# Minibinder design review: 5-hydroxyisourate hydrolase

The site on this 5-hydroxyisourate hydrolase from Pteriomorphia posed a mixed chemical problem. Its strands and loops placed nonpolar side chains among histidines, arginines and exposed backbone, so a binder had to cover oily surface while accommodating polar groups that would otherwise bond to water.

Target sequence: MRNMHLTYMVITILISQTTCFLVWPFNGLNLTPTPQPEITMSGGNVVPPLTTHVLDTARGIPGGGINMVLMIQTSNGEFREIERGTTTTDGRGGFLSSSSLQAGAVYKLFFDTDCYFKNIGVKGFYPYVEVVFRIEDPSQHYHVPLLLSPYGYSTYRGS

Starting minibinder, 67 residues: SVEAVLRMNDAQAERAISAYQRRAEAYRGGDREYLLVLTAEARKILRASGNRRGIALLLQEAQDILQ

In silico complex, binder last:
């Protein structure tokens, strides 16, 4: 009978969760992310002032399920965490939906790309990716995409 | 389409990327520079590995903006 297939699927899920749990700075909380949340984007929600889109150029698919941290630089030059997020199955994320960007502020967007690649059995060169940028005009929309592969990445400013 | 890109030879892929580049050059919206970057990145992939899946992804992103 086909019990081996069910056992294999359960073991695979547990192994993936354990790997991601151990990678970046959390915590030992209950397992949360699968790369398959239900996403309901339609419905009149306001577009966040800061958005991202991870594009896995090696596989030709969106980079879904990537954990992110948005930080702001303080007066002493250190970065302070202000918001966490995870890319949707279409590789998108948004920040500051209920607040605003600060004029002249420097931000850093951290991407846990190591966990992403480990979950698909790929060894990447970078243990994570960080993008640092300055916001001059907080009234504009800022799109900060990540074009990602195991041994390279590119980022750009879009709208 | 993605399937069309997957079947392209190098010359066909170069022409497709160039067509998107021309559309990006004519684009009047705020994402004009990003569109140009998408086509430049697709061309870099073509000249390095030729990975059609990566090219198709970038051209699809460009198409979504241009629509």
């Amino acid at each position: 009978m086909r019990n081996m297939h069910l056992t294999y699927m359960v073991i695979t899920i547990l192994i993936s969760q354990t790997t991601c749990f151990l990678v970046w700075p959390f915590n030992g909380l209950n397992l949360t992310p699968t790369p398959q949340p239900e996403i309901t984007m339609s419905g009149g929600n306001v577009v966040p002032p800061l958005t991202t889109h991870v594009l896995d150029t090696a596989r030709g698919i969106p980079g879904g399920g990537i954990n992110m941290v948005l930080m702001i630089q303080t007066s002493n030059g250190e970065f302070r965490e202000i918001e966490r997020g995870t890319t949707t199955t279409d590789g998108r994320g948004g920040f500051l939906s209920s607040s605003s960007l600060q004029a002249g502020a420097v931000y850093k967007l951290f991407f846990d790309t190591d966990c992403y690649f480990k979950n698909i059995g790929v060894k990447g060169f970078y243990p994570y990716v960080e993008v640092v940028f300055r916001i001059e005009d907080p009234s504009q929309h800022y799109h900060v995409p990540l074009l990602l592969s195991p041994y390279g990445y590119s980022t750009y400013r879009g709208s | 389409s993605v399937e069309a890109v997957l079947r392209m030879n190098d010359a066909q892929a170069e022409r497709a990327i160039s067509a998107y580049q021309r559309r990006a050059e004519a684009y009047r919206g705020g994402d004009r520079e990003y569109l140009l970057v998408l086509t430049a990145e697709a061309r870099k992939i073509l000249r390095a590995s030729g990975n059609r899946r990566g090219i198709a992804l970038l051209l699809q992103e460009a198409q979504d903006i241009l629509q």

All structures and effects on binding were computed, and none was tested experimentally. Each design was compared with the parent sequence, meaning the best design up to that point. Target residues are always labelled as such, and all others belong to the binder.

## 1. D31L

With D31L included, the binder was predicted to fall far below the parent sequence. The loop residue D31 had rested against target S159 and hydrogen-bonded to its backbone. Leucine, whose side chain cannot make that bond, lay against target G158 instead, and E41 lost its bond to target Y156. The missing polar contacts probably explained the drop, and D31 stayed.

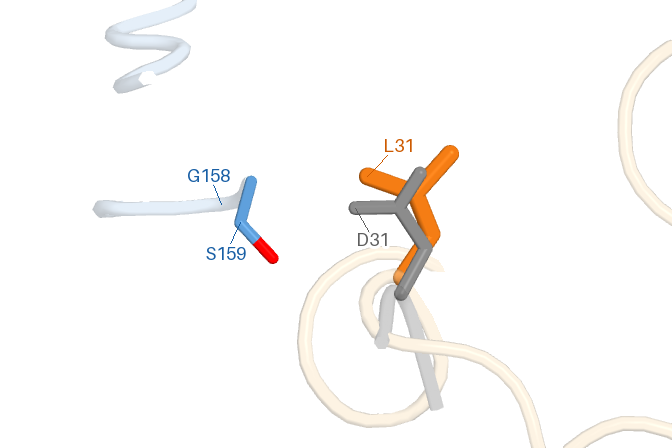
D31L beside target G158 and S159, with the old side chain gray, the new one orange and target residues blue. Throughout, dashed lines are the polar contacts of just the one model drawn; a bond that most other predictions lack is treated as absent in the text.

## 2. E3D

E3D was flagged as probably neutral for predicted affinity. Neither acid made a lasting target contact from this position in helix 1, so shortening the side chain had little to disturb. It was not adopted.

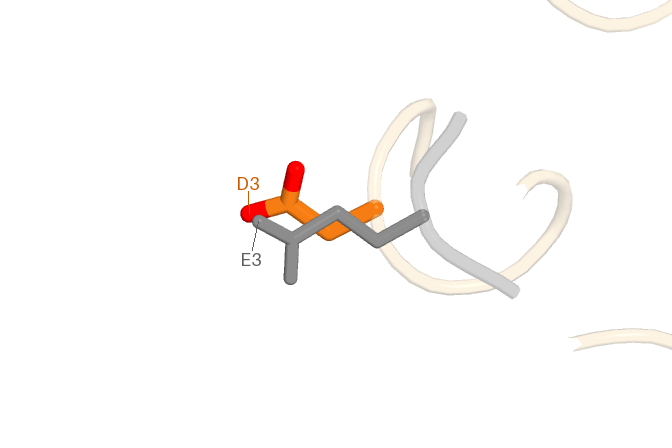
E3D, with no target residue near enough to draw.

## 3. Y27D/A56R

For Y27D/A56R, the predicted call was enhanced binding. Loop position 27 had no persistent target contact before or after, while R56 in helix 4 only grazed target G60, where alanine had made no steady contact. These contacts did not explain the gain, and neither replacement could be credited alone. Both entered the parent sequence.

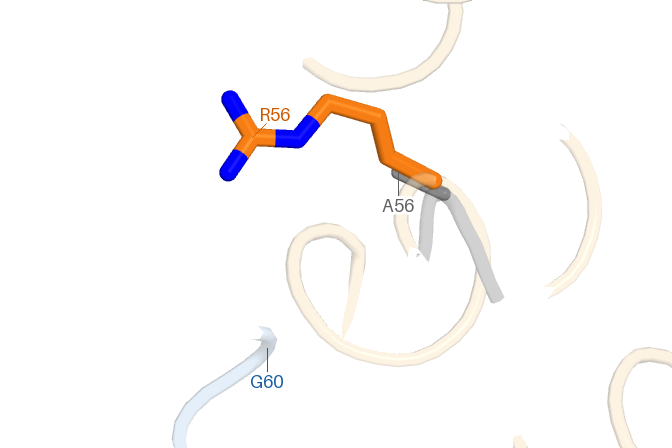
A56R near target G60.

## 4. Y34M/V37Q

Y34M/V37Q was expected to leave the strength of the complex about unchanged. In helix 3, Y34 had lain against target P145 and Y156, whereas methionine met target H143, P145 and G158. Glutamine kept valine's contact with target Y156. A long, flexible side chain apparently could stand in for the ring in this pairing, but the parent sequence was retained.

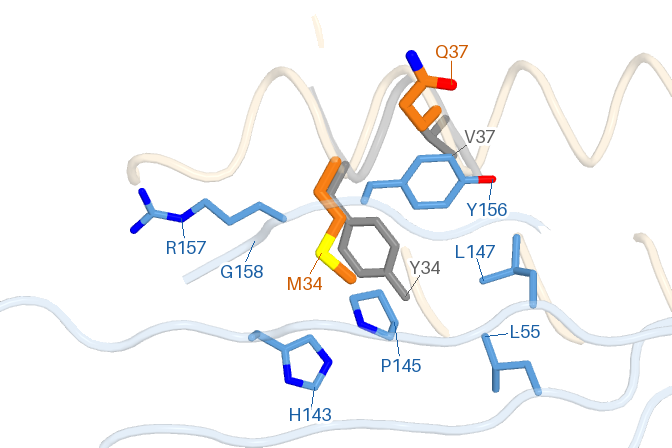
Y34M/V37Q among target H143, P145, Y156 and G158.

## 5. Y34I/L57S

As long as it carried Y34I/L57S, the binder was predicted to underperform the parent sequence badly. Y34 had covered target P145 and Y156, and L57 in helix 4 had covered target L55, G60 and I61. The variant could not be placed reliably, so its contacts were unknown. Lost nonpolar bulk was a plausible cause, and the pair was dropped.

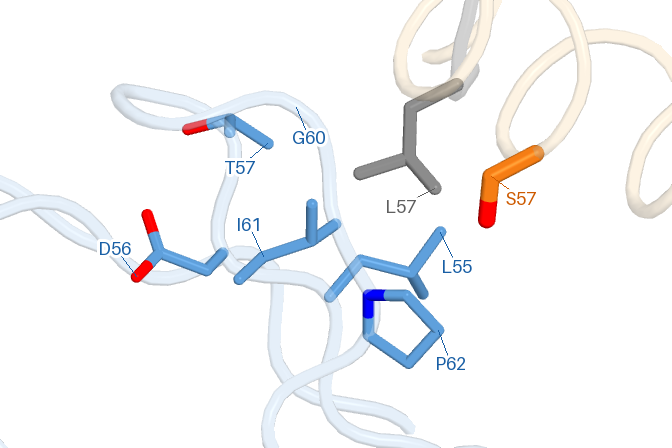
L57S with target L55, G60, I61 and P62.

## 6. G54S/Q63E

G54S/Q63E was flagged for a predicted affinity gain. In helix 4, G54 had only brushed target T57 and G60, while serine hydrogen-bonded to the backbone of target T57. Position 63 stayed out of steady contact. R53, L57 and E61 gained packing, although D31 lost a bond to target S159 and E41 lost its contacts with target L147 and S154. A small hydroxyl plausibly suited the exposed loop backbone, but serine was not tested alone. Both replacements were carried forward.

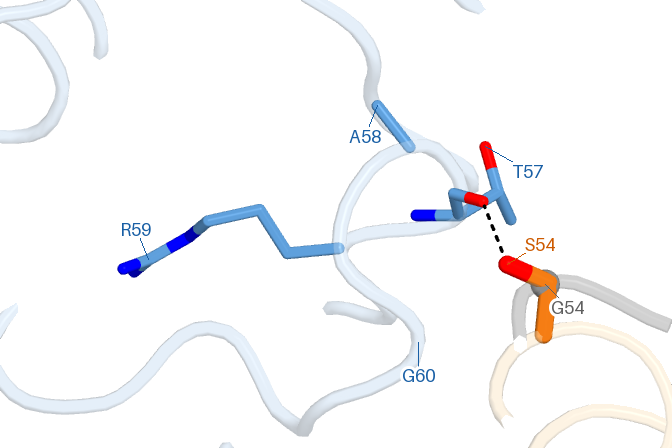
G54S beside target T57, A58, R59 and G60.

## 7. D31L/S54F

The prediction for D31L/S54F was sharply reduced binding. Hydrogen bonds from D31 and S54 to the backbone of target S159 and T57 gave way to leucine against target H143 and phenylalanine against target T57. Y34, R53 and L58 also lost packing. Nonpolar contact seemed a poor substitute for those bonds, and neither replacement was kept.

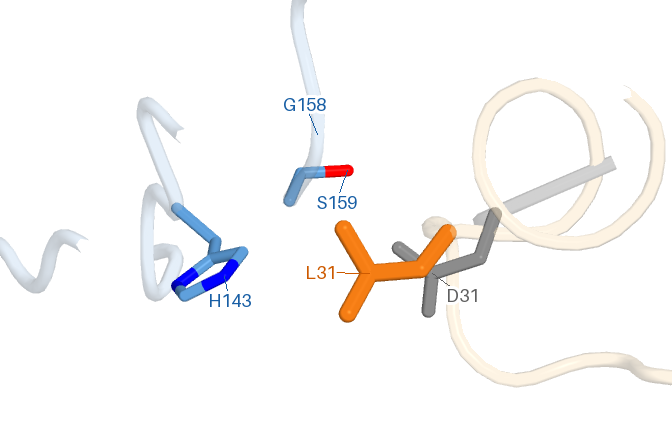
D31L with target H143, G158 and S159.

## 8. G30P

G30P was expected to leave the complex about as stable as before. The loop glycine's backbone bond to target S159 was exchanged for proline packing against target R157. D31 gained a bond to target S159, amid other shifts in packing. Gains and losses may have cancelled, and G30 remained.

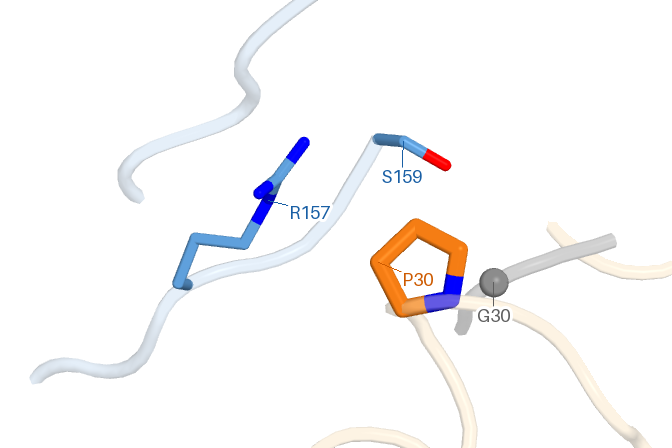
G30P near target R157 and S159.

## 9. Y34I/L57E

With Y34I/L57E present, the binder was predicted to trail the parent sequence by a wide margin. The pose changed, and I34 retained only target Y156 from tyrosine's broader footprint. Position 57 left target L55, G60, I61 and P62, forming a hydrogen bond to target H53 and a salt bridge with target R92. These polar pairings apparently did not repay the lost packing, and the design was set aside.

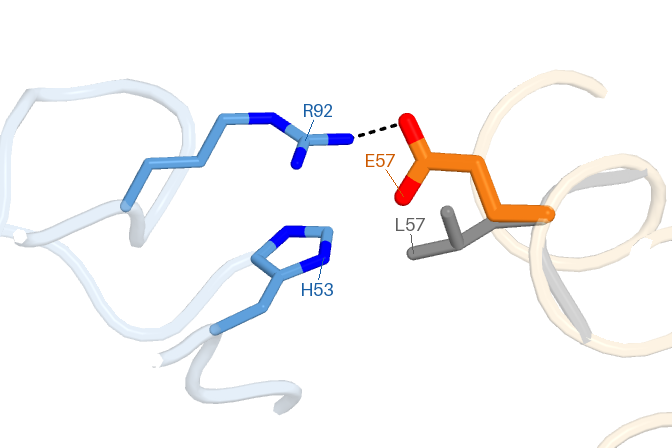
L57E with target H53 and R92, the old binder laid onto the new pose.

## 10. Y34L/S54Q

Y34L/S54Q drew a flag for a predicted affinity loss. Leucine kept tyrosine's contacts with target P145 and Y156 but not target H143 and G158. Glutamine preserved the bond to the backbone of target T57, added one to target A58 and touched target G60, while R53 and L58 lost packing. Reduced coverage may have outweighed the extra hydrogen bonding. The parent sequence stood.

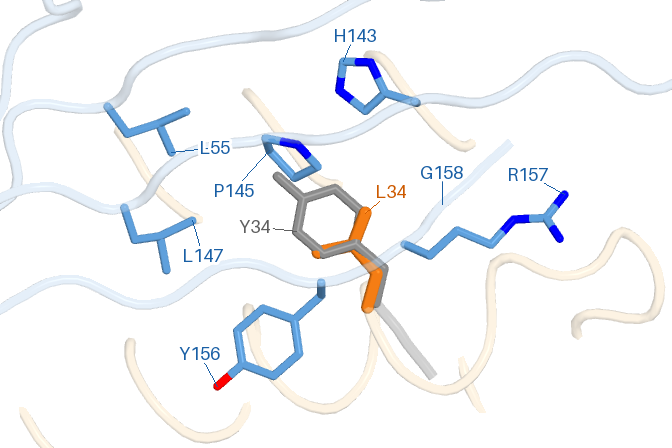
Y34L among target H143, P145, Y156 and G158.

## 11. L57N

For L57N, the computed call was much weaker binding. Asparagine bonded to the backbone of target G60 but gave up leucine's packing across target L55, G60, I61 and P62. Because the two side chains are similar in size, this single replacement pointed to nonpolar character as what the patch needed. L57 was retained.

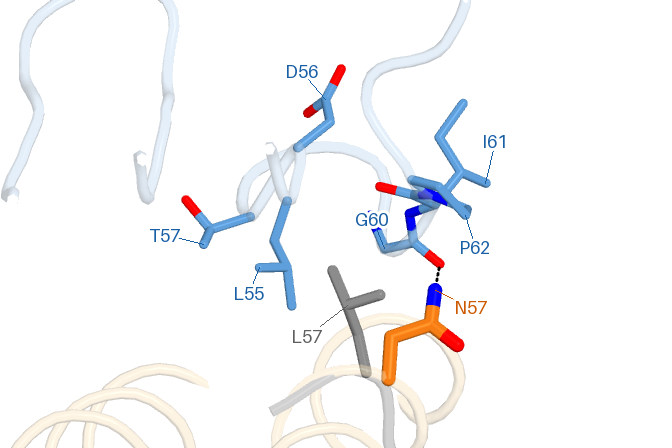
L57N against target L55, G60, I61 and P62.

## 12. V37G

V37G was expected to strengthen the complex. Valine had rested on target Y156, which glycine scarcely reached, but L38 and E41 now packed against target L147 and D31 gained a bond to target S159. R53, L57 and E61 each gave up some packing. Glycine usually costs helix stability, so the benefit may have come from letting helix 3 settle closer to the target. V37G joined the parent sequence.

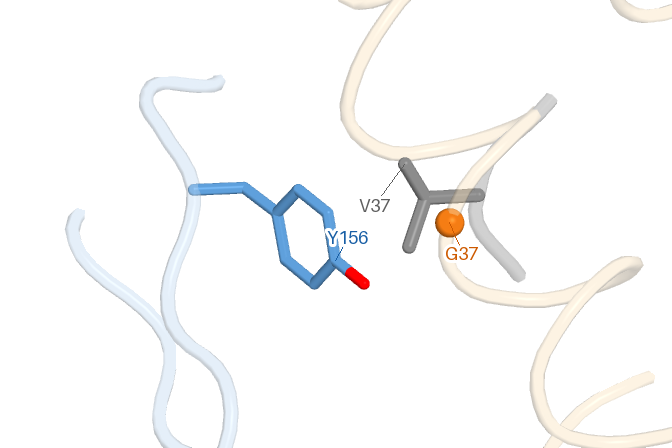
V37G beside target Y156.

## 13. Y34W/R53L

With Y34W/R53L included, the binder was predicted to track the parent sequence closely. Tryptophan kept tyrosine's partners and added target L147 and G158, but L38 lost target L147, so the larger ring may only have redistributed packing. Position 53 in helix 4 skimmed target R59 and G60 with either side chain. The pair was not taken forward.

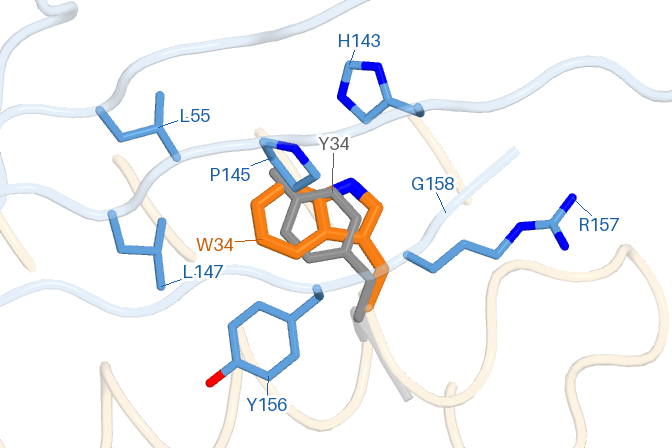
Y34W among target H143, P145, L147, Y156 and G158.

## 14. D31Y/R53W

D31Y/R53W was flagged for a large predicted loss of affinity. Tyrosine still bonded to the backbone of target S159 and added packing on target H143 and G158, but lacked aspartate's other bond to that serine. W53, like arginine, remained marginal to the interface. The contacts did not fully explain so large a drop, and both replacements were discarded.

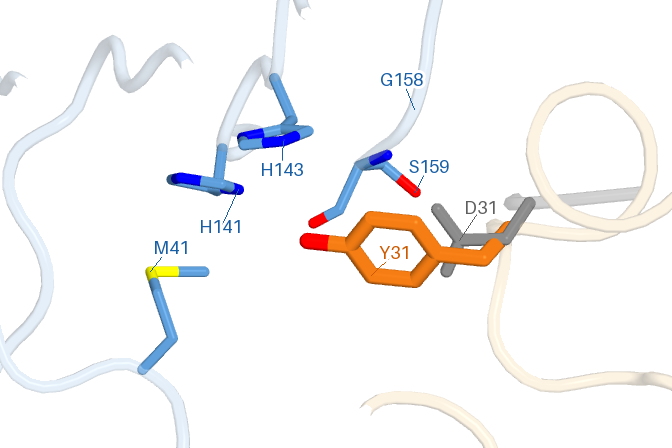
D31Y near target H143, G158 and S159.

## 15. N51R/E61N

The predicted verdict on N51R/E61N was reduced binding. Arginine preserved the bond from loop position 51 to the backbone of target A58. In helix 4, N61 kept glutamate's bond to target H53 and contact with target L55, but the neutral amide lost the salt bridge with target R92. That was the likeliest cause, though it was not isolated. Neither replacement was adopted.

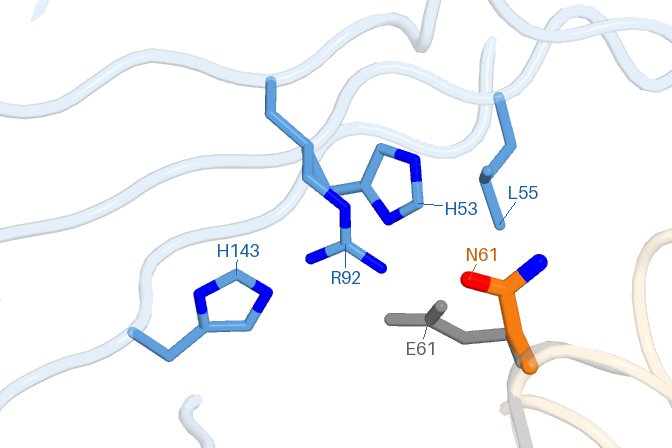
E61N with target H53, L55, R92 and H143.

## 16. D31P

D31P was expected to weaken the complex. Aspartate had both packed against and hydrogen-bonded to target S159, whereas proline made only a glancing contact. Proline has no polar side-chain group and restricts the loop backbone, and either property could have contributed. D31 stayed.

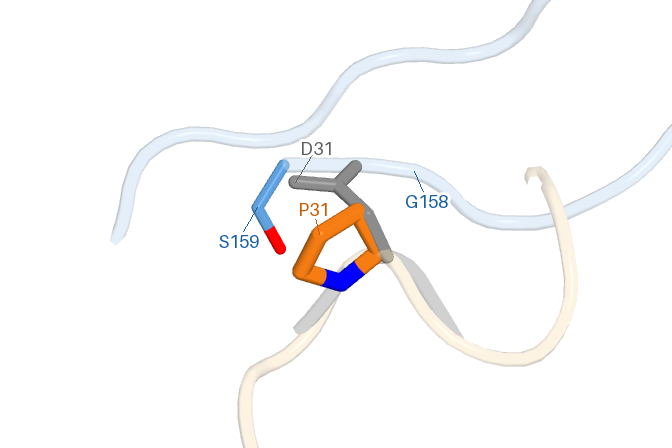
D31P beside target G158 and S159.

## 17. S54L

As long as S54L was present, the binder was predicted to fall far short of the parent sequence. Serine's bonds to the backbone of target T57 and G60 were replaced by packing on target T57 and A58. L38 and E41 also came off target L147. Leucine probably covered polar backbone without satisfying it and disturbed the fit elsewhere, and serine was kept.

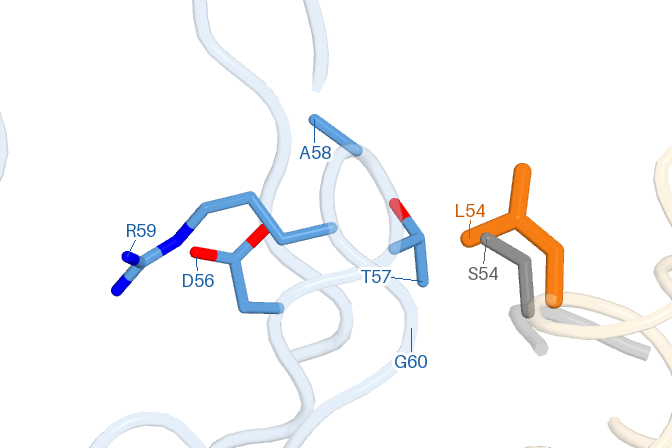
S54L against target T57, A58 and G60.

## 18. D31N/L38R

D31N/L38R raised a flag for a severe predicted affinity loss. No dependable pose emerged, leaving the new contacts unknown. The pair removed the charge from the residue bonded to target S159 and put a long, charged side chain where L38 in helix 3 had met target L147. Either could have been responsible, and neither was kept.

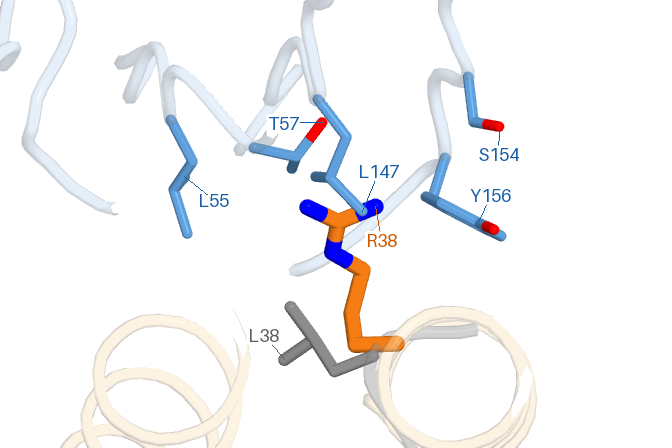
L38R near target L55, L147 and Y156, the variant laid onto the earlier design's pose.

## 19. D31M/Y34S

For D31M/Y34S, the modelled call was greatly reduced binding. Methionine lay against target H143, G158 and S159 without aspartate's hydrogen bonds. Serine bonded to the backbone of target R157 and G158 but surrendered tyrosine's packing on target H143, P145 and Y156. Each position seemed to have received chemistry better suited to the other, and the parent sequence was retained.

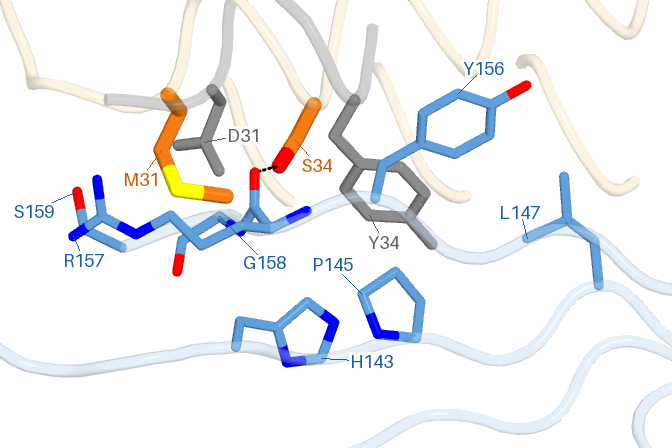
D31M/Y34S among target H143, P145, Y156, R157, G158 and S159.

## The best design and what the target favored

Design 12 was the best overall, carrying Y27D/V37G/G54S/A56R/Q63E. It was predicted to bind far better than the start, and its interface was modelled with confidence.

Final sequence: SVEAVLRMNDAQAERAISAYQRRAEADRGGDREYLLGLTAEARKILRASGNRRSIRLLLQEAEDILQ

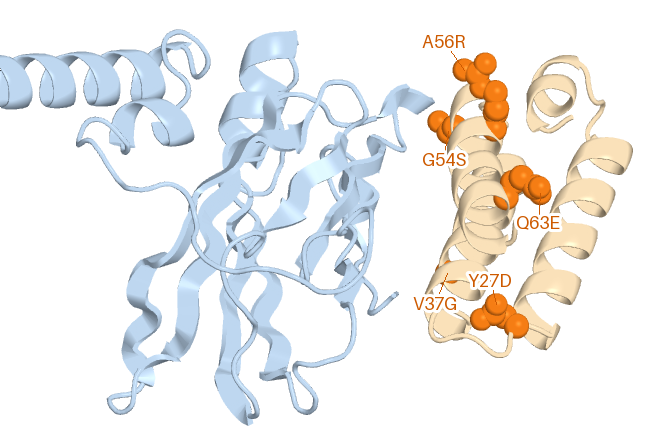
The final complex, with the target pale blue, the binder pale orange and side chains that differ from the start as orange spheres.

The predictions favored nonpolar packing from helices 3 and 4. Leucine at 57 covered target L55, G60 and I61, and every design with a polar residue there fared far worse. L38 and L58, together with E41, met target L147. Position 34 appeared to need a large side chain over target H143, P145 and Y156. Designs with methionine or tryptophan matched tyrosine, while those with isoleucine, leucine or serine fell behind, although each carried a second replacement. At nearby position 37, glycine was preferred to valine.

Around that packing, the predictions favored specific polar partners: aspartate at 31 for target S159, a small hydrogen-bonding serine at 54 for the backbone of target T57 and G60, and probably glutamate at 61 for target H53 and R92. Position 51 reached the backbone of target A58 as either asparagine or arginine. The changes to avoid were replacing D31, adding nonpolar bulk at 54 and trading the packing at 34 or 57 for hydrogen bonds, with less certain warnings against a charge at 38 or a neutral residue at 61.